Client: How does a binder grip a surface crowded with negatively charged carboxylates, with only small nonpolar patches between them? That is the problem at this site on a MogA/MoaB family molybdenum cofactor biosynthesis protein from Halobacteriales.

The target sequence: MGHDHDEDANDSEVGHDHREHTHDDHHAHDAEGVEIGVLTVSTSRTLDDDPAGDSIAAACEAAGHEIAERRLVADEMDAIEDAVASLLDDGVDVVLTTGGTGLTPDDVTVDAIEPLFDRPIPGFGELFRWLSYEEVGPMAMASRATAGIVDDRLVFCLPGSENAARTGAERLVAPAVGHLLGLVRR

The starting three-helix minibinder: QLELDLRRLREARARFHEIMRESRVTGDPRAVREAFRAYLEALRAFRESLRRSGGDPSDDAVDRHLDAA

Folding the sequences together gives this model.
């Protein structure tokens, strides 16, 4: 009988199939989280003084995800691109960035990262701005927060304020990212 | 093999950054993704070479090799 659960929870290695789940969803209660790399984009902060990155990490850990690595780079295109490449090569499932999503000339994160997407996830930005509108009204338009798929991984770009980063991580990314990855990796 | 993989990594990174700068004006999205994939592949190869040679494969160590030129 090697076929009951031959999927074998080999989620860690050969993927995530296992259609032998019974009629119920109790396997959906598996506590496995995803591995997240956090990238703070800031010219003024350091990893020791990074409240937005701390809030992202706390929100994701509270939801059962693991923060595999945190990095901080200046608001420069090449530095952002190199940091994303390094995090992805380290094998994180998800990259979460904070900072550089506004409208000033120094806000270059979205410009550095969006071209790397195989497919964008426009619903993320839509929901983020919906939540932001509840707090700041029309100024929600000033945020270019975005998300997309790179190979079989996800990248989310959040604003740099502590409150905005917390909101995006807590209310959108942390509760949804495990399921979204499952869809991407099918 | 380590030195060859580092040279290939430097070339792939430089090419990717050049493609990204060009894409902001009249970029080809396919070219961007291809250059990024090549960069990731070269990074993986160099990191594997570091592990085989007993070196430190961490992100900080890789950055130091890239900046040492």
């Amino acid at each position: 009988m090697g076929h009951d659960h031959d999927e074998d929870a080999n989620d860690s290695e050969v993927g995530h199939d296992h259609r032998e789940h019974t009629h119920d969803d109790h396997h959906a209660h598996d506590a496995e989280g995803v591995e997240i790399g956090v990238l703070t984009v800031s010219t003024s902060r350091t990893l020791d003084d990074d409240p937005a990155g701390d809030s992202i990490a706390a929100a994701c850990e509270a939801a059962g995800h693991e923060i595999a690595e945190r990095r901080l780079v200046a608001d420069e295109m090449d530095a952002i691109e190199d940091a994303v490449a390094s995090l992805l090569d380290d094998g994180v499932d998800v990259v979460l960035t904070t900072g550089g999503t506004g409208l000033t000339p120094d806000d270059v994160t979205v410009d550095a990262i969006e071209p790397l997407f195989d497919r964008p996830i426009p619903g993320f930005g839509e929901l983020f701005r919906w939540l932001s509108y509840e707090e700041v009204g029309p100024m929600a338009m000033a945020s270019r927060a975005t998300a997309g798929i790179v190979d079989d991984r996800l990248v989310f770009c959040l604003p740099g304020s502590e409150n905005a980063a917390r909101t995006g991580a807590e209310r959108l990314v942390a509760p949804a990212v495990g399921h979204l990855l499952g869809l991407v990796r099918r | 093999q380590l030195e060859l993989d580092l040279r290939r990594l430097r070339e792939a990174r430089a090419r990717f950054h050049e493609i990204m700068r060009e894409s902001r004006v009249t970029g080809d999205p396919r070219a961007v993704r291809e250059a990024f994939r090549a960069y990731l592949e070269a990074l993986r190869a160099f990191r594997e070479s570091l592990r085989r040679s007993g070196g430190d494969p961490s992100d900080d160590a890789v950055d130091r090799h890239l900046d040492a030129a």

Consultant: Every structure and binding effect here is computed, and none is measured. In our discussion, residues from Glu69 upward are the target's, while lower numbers and all swaps are the binder's.

Client: Take R13H, Y39N and D63Y. The binder's Arg13 forms a salt bridge with target Asp82, Tyr39 hydrogen-bonds to Asp82 and touches Ala85, and Asp63 pairs with Arg71.

Consultant: Predicted binding is much weaker. His13 hydrogen-bonds to Asp82, Asn39 hardly reaches Ala85, and Tyr63 trades Arg71 for Asp82. Lost charge pairs and packing may both contribute.

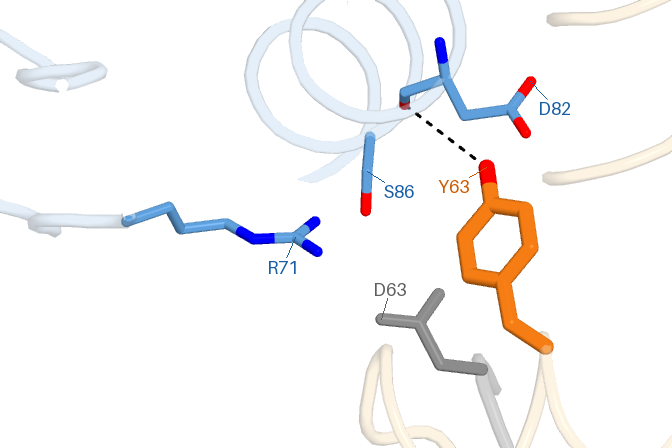
D63Y near target Arg71, Asp82 and Ser86, with the old side chain gray, the new one orange and target residues blue. In every panel, a dashed line is a polar contact in that particular model; a bond that most other predictions lack is treated as absent in the text.

Client: What about P29L? Pro29, in helix 2, has no lasting target contact.

Consultant: Computed binding goes up, and this variant becomes the working design. Leu29 rests against target Pro115, and that nonpolar contact apparently outweighs the loss of Arg33's salt bridge to Asp118.

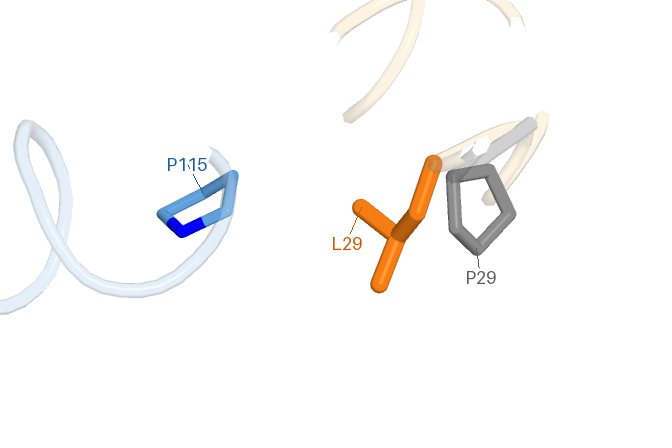
P29L beside target Pro115.

Client: And R13K, A38D and L40Y? Arg13 lies against Asp82 and pairs with it, Ala38 has no steady partner, and Leu40 touches Ala85.

Consultant: Predicted affinity is far lower. Yet Lys13 keeps the salt bridge, Asp38 stays off the target, and Tyr40 retains Ala85 while hydrogen-bonding to Asp151. The contacts don't explain this result.

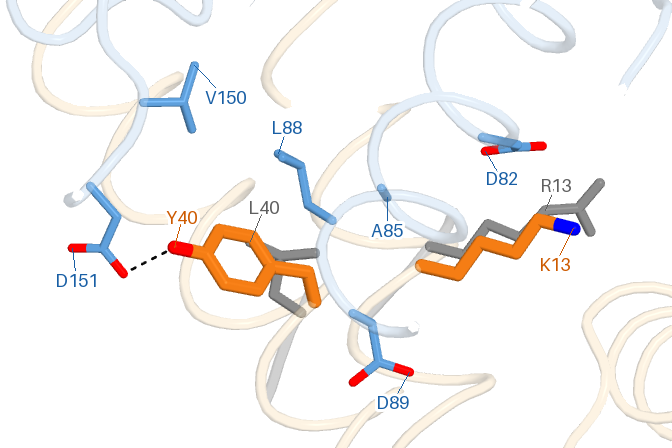
L40Y and R13K with target Asp82, Ala85 and Asp151.

Client: How about R13P, R33N and R47H? Arg13 pairs with Asp82, Arg33 leans on Asp118, and Arg47 bridges Asp89 and Asp90.

Consultant: Together they are predicted to be very harmful. Pro13 only grazes Asp82, while Asn33 hydrogen-bonds around Asp118 and His47 to Asp89. Helix 3 also loses its salt bridges to Arg71. Removing so much charge pairing is probably costly, and proline may distort helix 1.

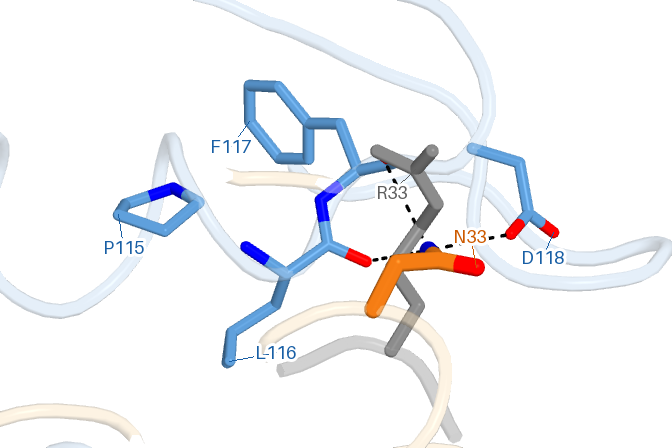
R33N with target Leu116, Phe117 and Asp118.

Client: What do F16H and V32F do? Phe16 sits against the target's Glu81 and Leu116, and Val32 against Pro115.

Consultant: Computed binding goes down sharply. No reliable bound arrangement emerges, so the new contacts are unknown. Added polarity at 16 or bulk at 32 could spoil the fit.

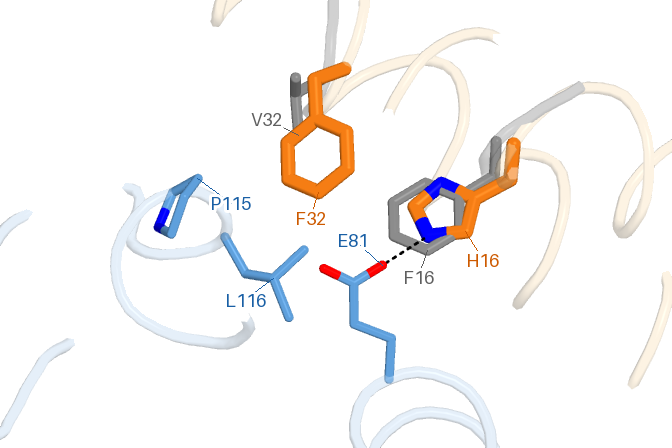
V32F and F16H with target Glu81, Pro115 and Leu116.

Client: And R33Y alone, where Arg33 lies against Asp118?

Consultant: That swap is predicted to be strongly deleterious. The binder cannot be placed with confidence, but I infer that this acidic spot suits a flexible, positive side chain better than an aromatic ring.

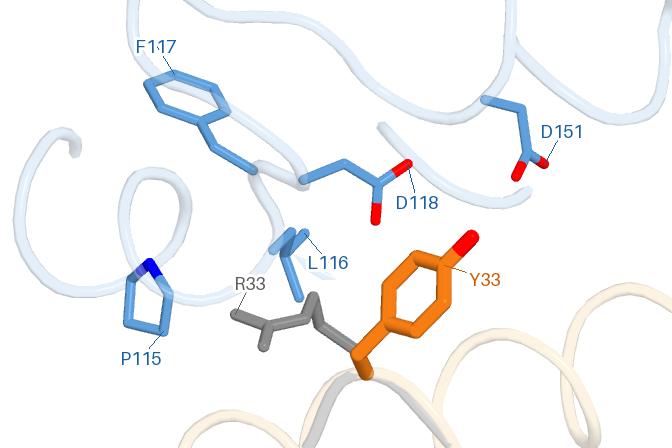
R33Y overlaid on the working design's pose, near target Leu116, Phe117 and Asp118.

Client: Consider H17N, L43K and D59G. His17 touches Asp78 and hydrogen-bonds to Asp82, Leu43 meets Ala85 and Asp89, and Asp59 pairs with Arg71 close to Glu69 and Asp90.

Consultant: The combination is predicted to be neutral, and the working design stays. Asn17 and Gly59 make little contact, but Lys43 hydrogen-bonds to Ser86 and the binder's Asp60 takes over Arg71. Gains and losses may cancel.

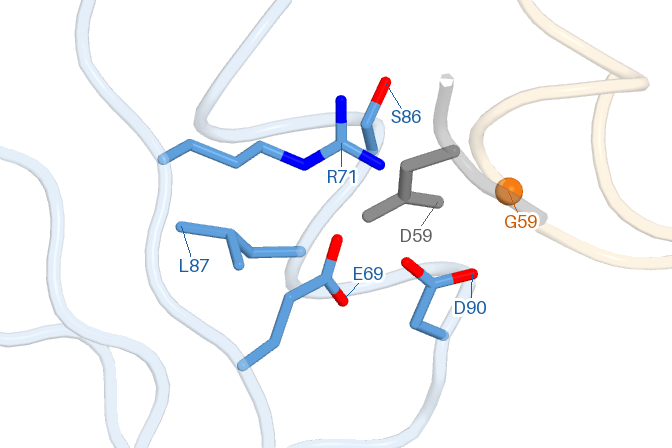
D59G with target Glu69, Arg71 and Asp90.

Client: What happens with F16V, replacing the ring that rests on Glu81 and Leu116?

Consultant: Predicted binding is far weaker. Val16 scarcely reaches Glu81 and loses Leu116. Although the binder's Met20 picks up Leu116, the large nonpolar ring seems needed to fill this space.

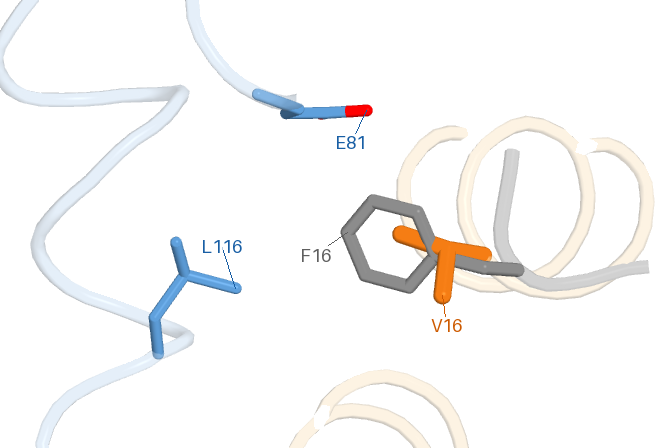
F16V with target Glu81 and Leu116.

Client: How do H17K, M20H and D63R fare? His17 contacts Asp78 and Asp82, Met20 lies across Glu81, Ala112 and Pro115, and Asp63 pairs with Arg71.

Consultant: Predicted affinity is higher, so all three join Leu29 in the working design. Lys17 forms salt bridges with Asp78, Glu81 and Asp82. His20 keeps methionine's partners and hydrogen-bonds to the Ala112 backbone, Arg63 meets Asp82 and Ser86, and Arg33 regains its salt bridge. Better charge matching probably helps, though no swap can be credited alone.

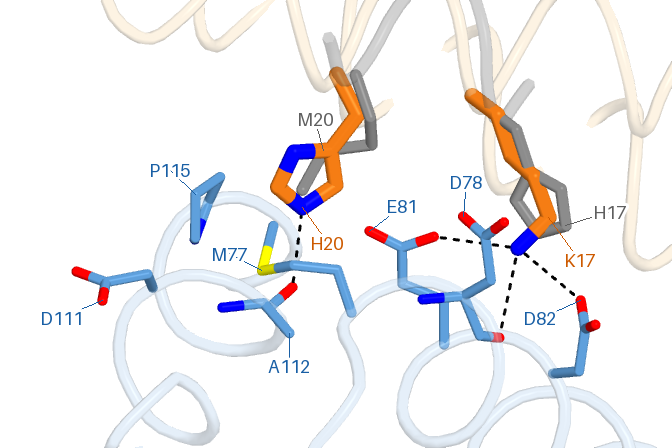
M20H and H17K with target Asp78, Glu81, Asp82, Ala112 and Pro115.

Client: And L40I with G55Q? Leu40 now touches Ala85 and Leu88, while Gly55, in a loop, has no regular partner.

Consultant: The pair is predicted to be beneficial, and both are carried forward. Ile40 touches the same residues and Gln55 stays off the target, so the contacts offer no clear reason.

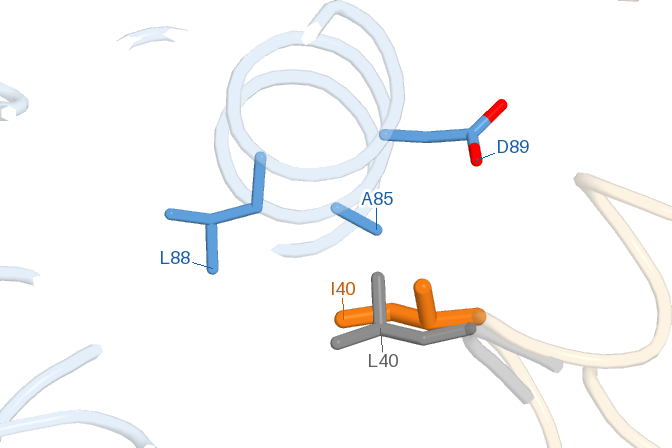
L40I with target Ala85, Leu88 and Asp89.

Client: What about R37E and R44D? In the working design, Arg37 bridges Asp118 and Asp151, and Arg44 pairs with Asp89 near the target's Arg153.

Consultant: Computed binding goes down steeply, and no dependable complex emerges. Both swaps put negative charge where arginines face carboxylates, so repulsion is the likely cause.

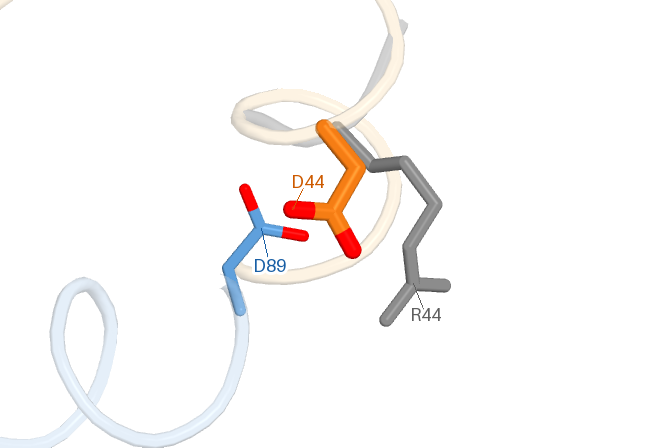
R44D overlaid on the working design's pose, beside target Asp89.

Client: Take R33Y, Y39D and R47Y. Arg33 pairs with Asp118, Tyr39 contacts Asp82 and Ala85, and Arg47 bridges Asp89 and Asp90.

Consultant: This variant's predicted affinity is much lower, and its placement is uncertain. R33Y already does badly alone in an earlier design, and removing Arg47 while adding an acid near Asp82 plausibly worsens the charge match.

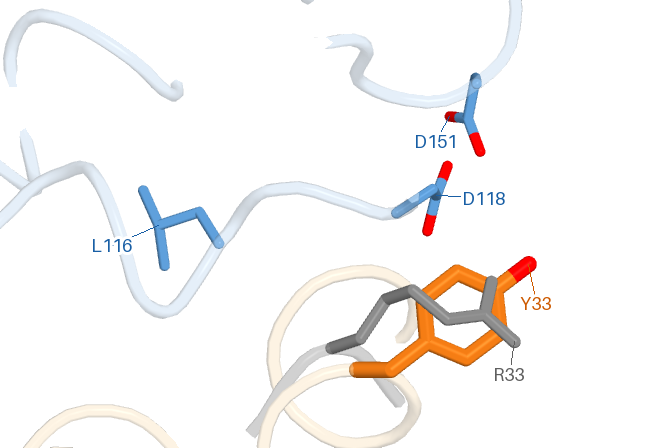
R33Y overlaid on the working design's pose, near target Leu116, Asp118 and Asp151.

Client: And R44I by itself? Arg44 has Asp89 as a partner, but also the like-charged Arg153 nearby.

Consultant: Predicted binding is weaker. Ile44 only brushes Asp89, which suggests that the salt bridge is worth more than relief from Arg153.

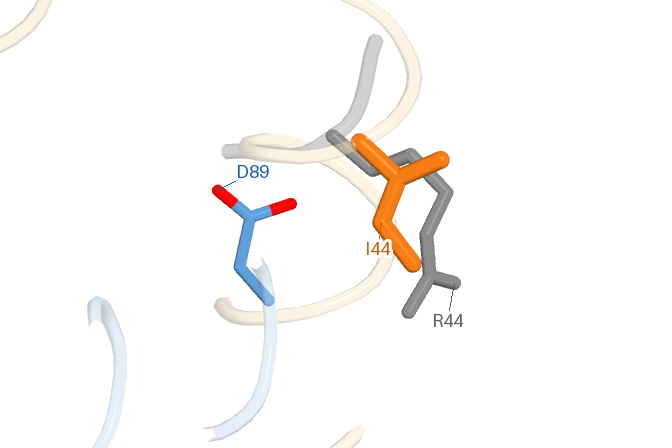
R44I beside target Asp89.

Client: What does R47Q do to the arginine that spans Asp89 and Asp90?

Consultant: The swap is predicted to be harmful. Gln47 makes only faint contact with either acid, so polarity without arginine's charge and reach appears insufficient.

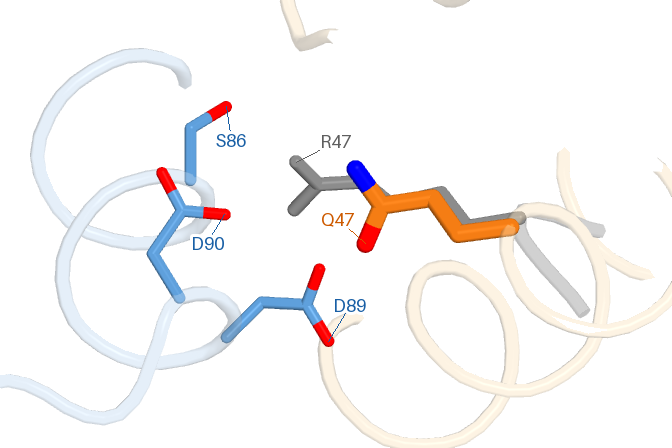
R47Q with target Ser86, Asp89 and Asp90.

Client: How about R13E with R47V? Arg13 pairs with Asp82, and Arg47 with Asp89 and Asp90.

Consultant: Computed binding goes down a long way. Glu13 sets its negative charge beside Asp82, Val47 hardly meets Asp89, and Lys17 loses its salt bridges to Asp78 and Glu81. Repulsion probably compounds the lost attraction.

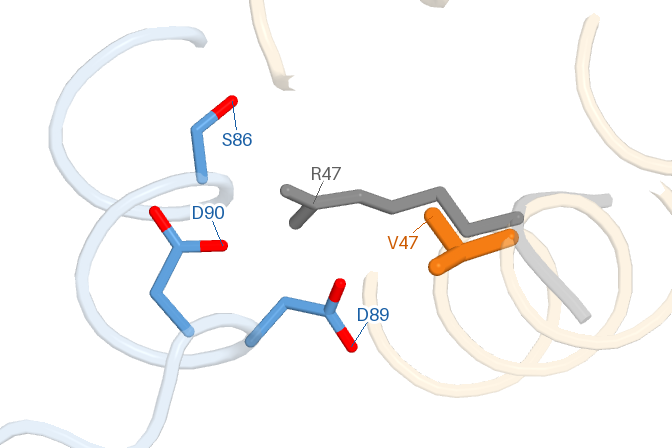
R47V with target Ser86, Asp89 and Asp90.

Client: And I40V, where Ile40 sits against Ala85 and Leu88?

Consultant: It is predicted to be harmless, with no gain, so Ile40 stays. Val40 keeps Ala85 but lets go of Leu88, suggesting that this particular contact is dispensable.

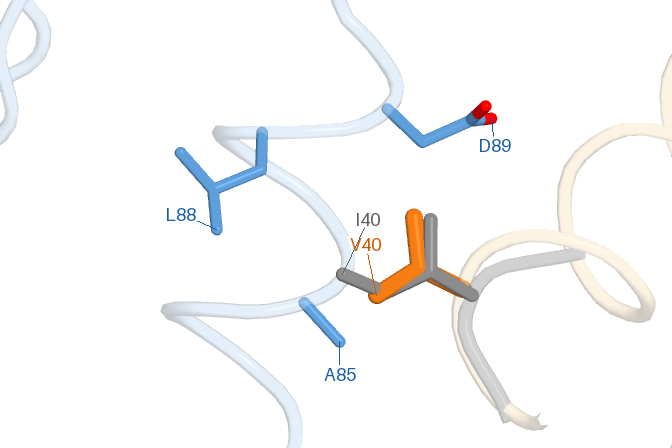
I40V with target Ala85, Leu88 and Asp89.

Client: Consider I40K, L43I and D59P. Ile40 touches Ala85 and Leu88, Leu43 meets Ala85 and Asp89, and Asp59 pairs with Arg71 and hydrogen-bonds to Ser86.

Consultant: Predicted affinity is lower. Lys40 and Ile43 keep those partners, and Lys40 adds a salt bridge to Asp151. However, Pro59 gives up Arg71 and Ser86 for Asp90, and the binder's Arg63 ends up near the positive Arg71. Those helix 3 changes, or charge within the nonpolar patch, may be responsible.

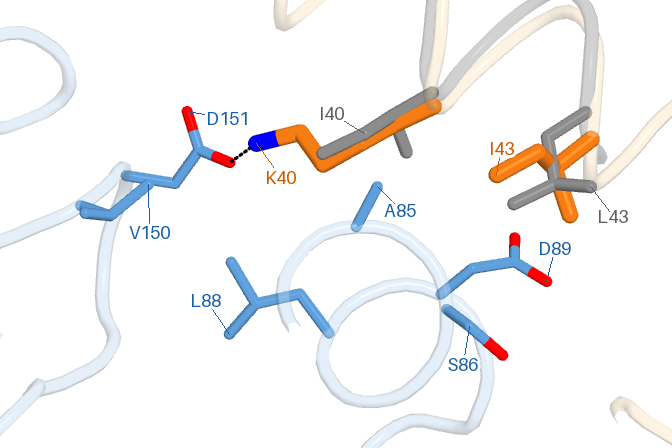
I40K and L43I with target Ala85, Leu88, Asp89 and Asp151.

Client: Which design comes out best overall?

Consultant: The working design carrying H17K, M20H, P29L, L40I, G55Q and D63R. Its predicted binding is much stronger than the starting design's, and its interface is modelled with confidence.

Its sequence: QLELDLRRLREARARFKEIHRESRVTGDLRAVREAFRAYIEALRAFRESLRRSGQDPSDDAVRRHLDAA

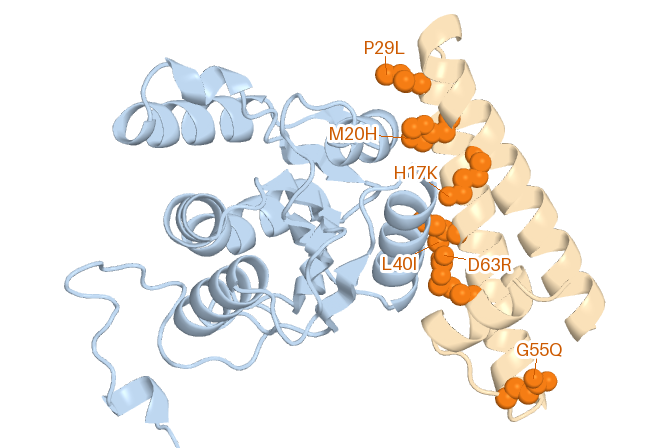
The final complex, with the target pale blue, the binder pale orange and side chains that differ from the start as orange spheres.

Client: So what does this target want from a binder?

Consultant: The predictions favor a nonpolar center ringed by long, positive side chains. In the center, the binder's Phe16 and Phe36 cover target Leu116, and Leu29 and Val32 meet Pro115. Around Ala85 sit Tyr39, Leu43 and position 40, where isoleucine or valine serves.

At the rim, they favor arginines at 44 and 47 facing Asp89, with Arg47 also reaching Asp90, and at 33 facing Asp118. Single swaps support those choices, as they do Phe16 and Leu29. The evidence comes only from combined swaps for Arg13 and Lys17 at the acidic cluster around Asp82, Arg37 at Asp118 and Asp151, and His20 at the Ala112 backbone.

They argue against shrinking Phe16, replacing the rim arginines with neutral residues, or putting acids opposite the target's carboxylates. New prolines in the helices are also suspect, though never isolated. Positive charge needs the right location too, since the variant with Lys40 gains a salt bridge and still has weaker predicted binding.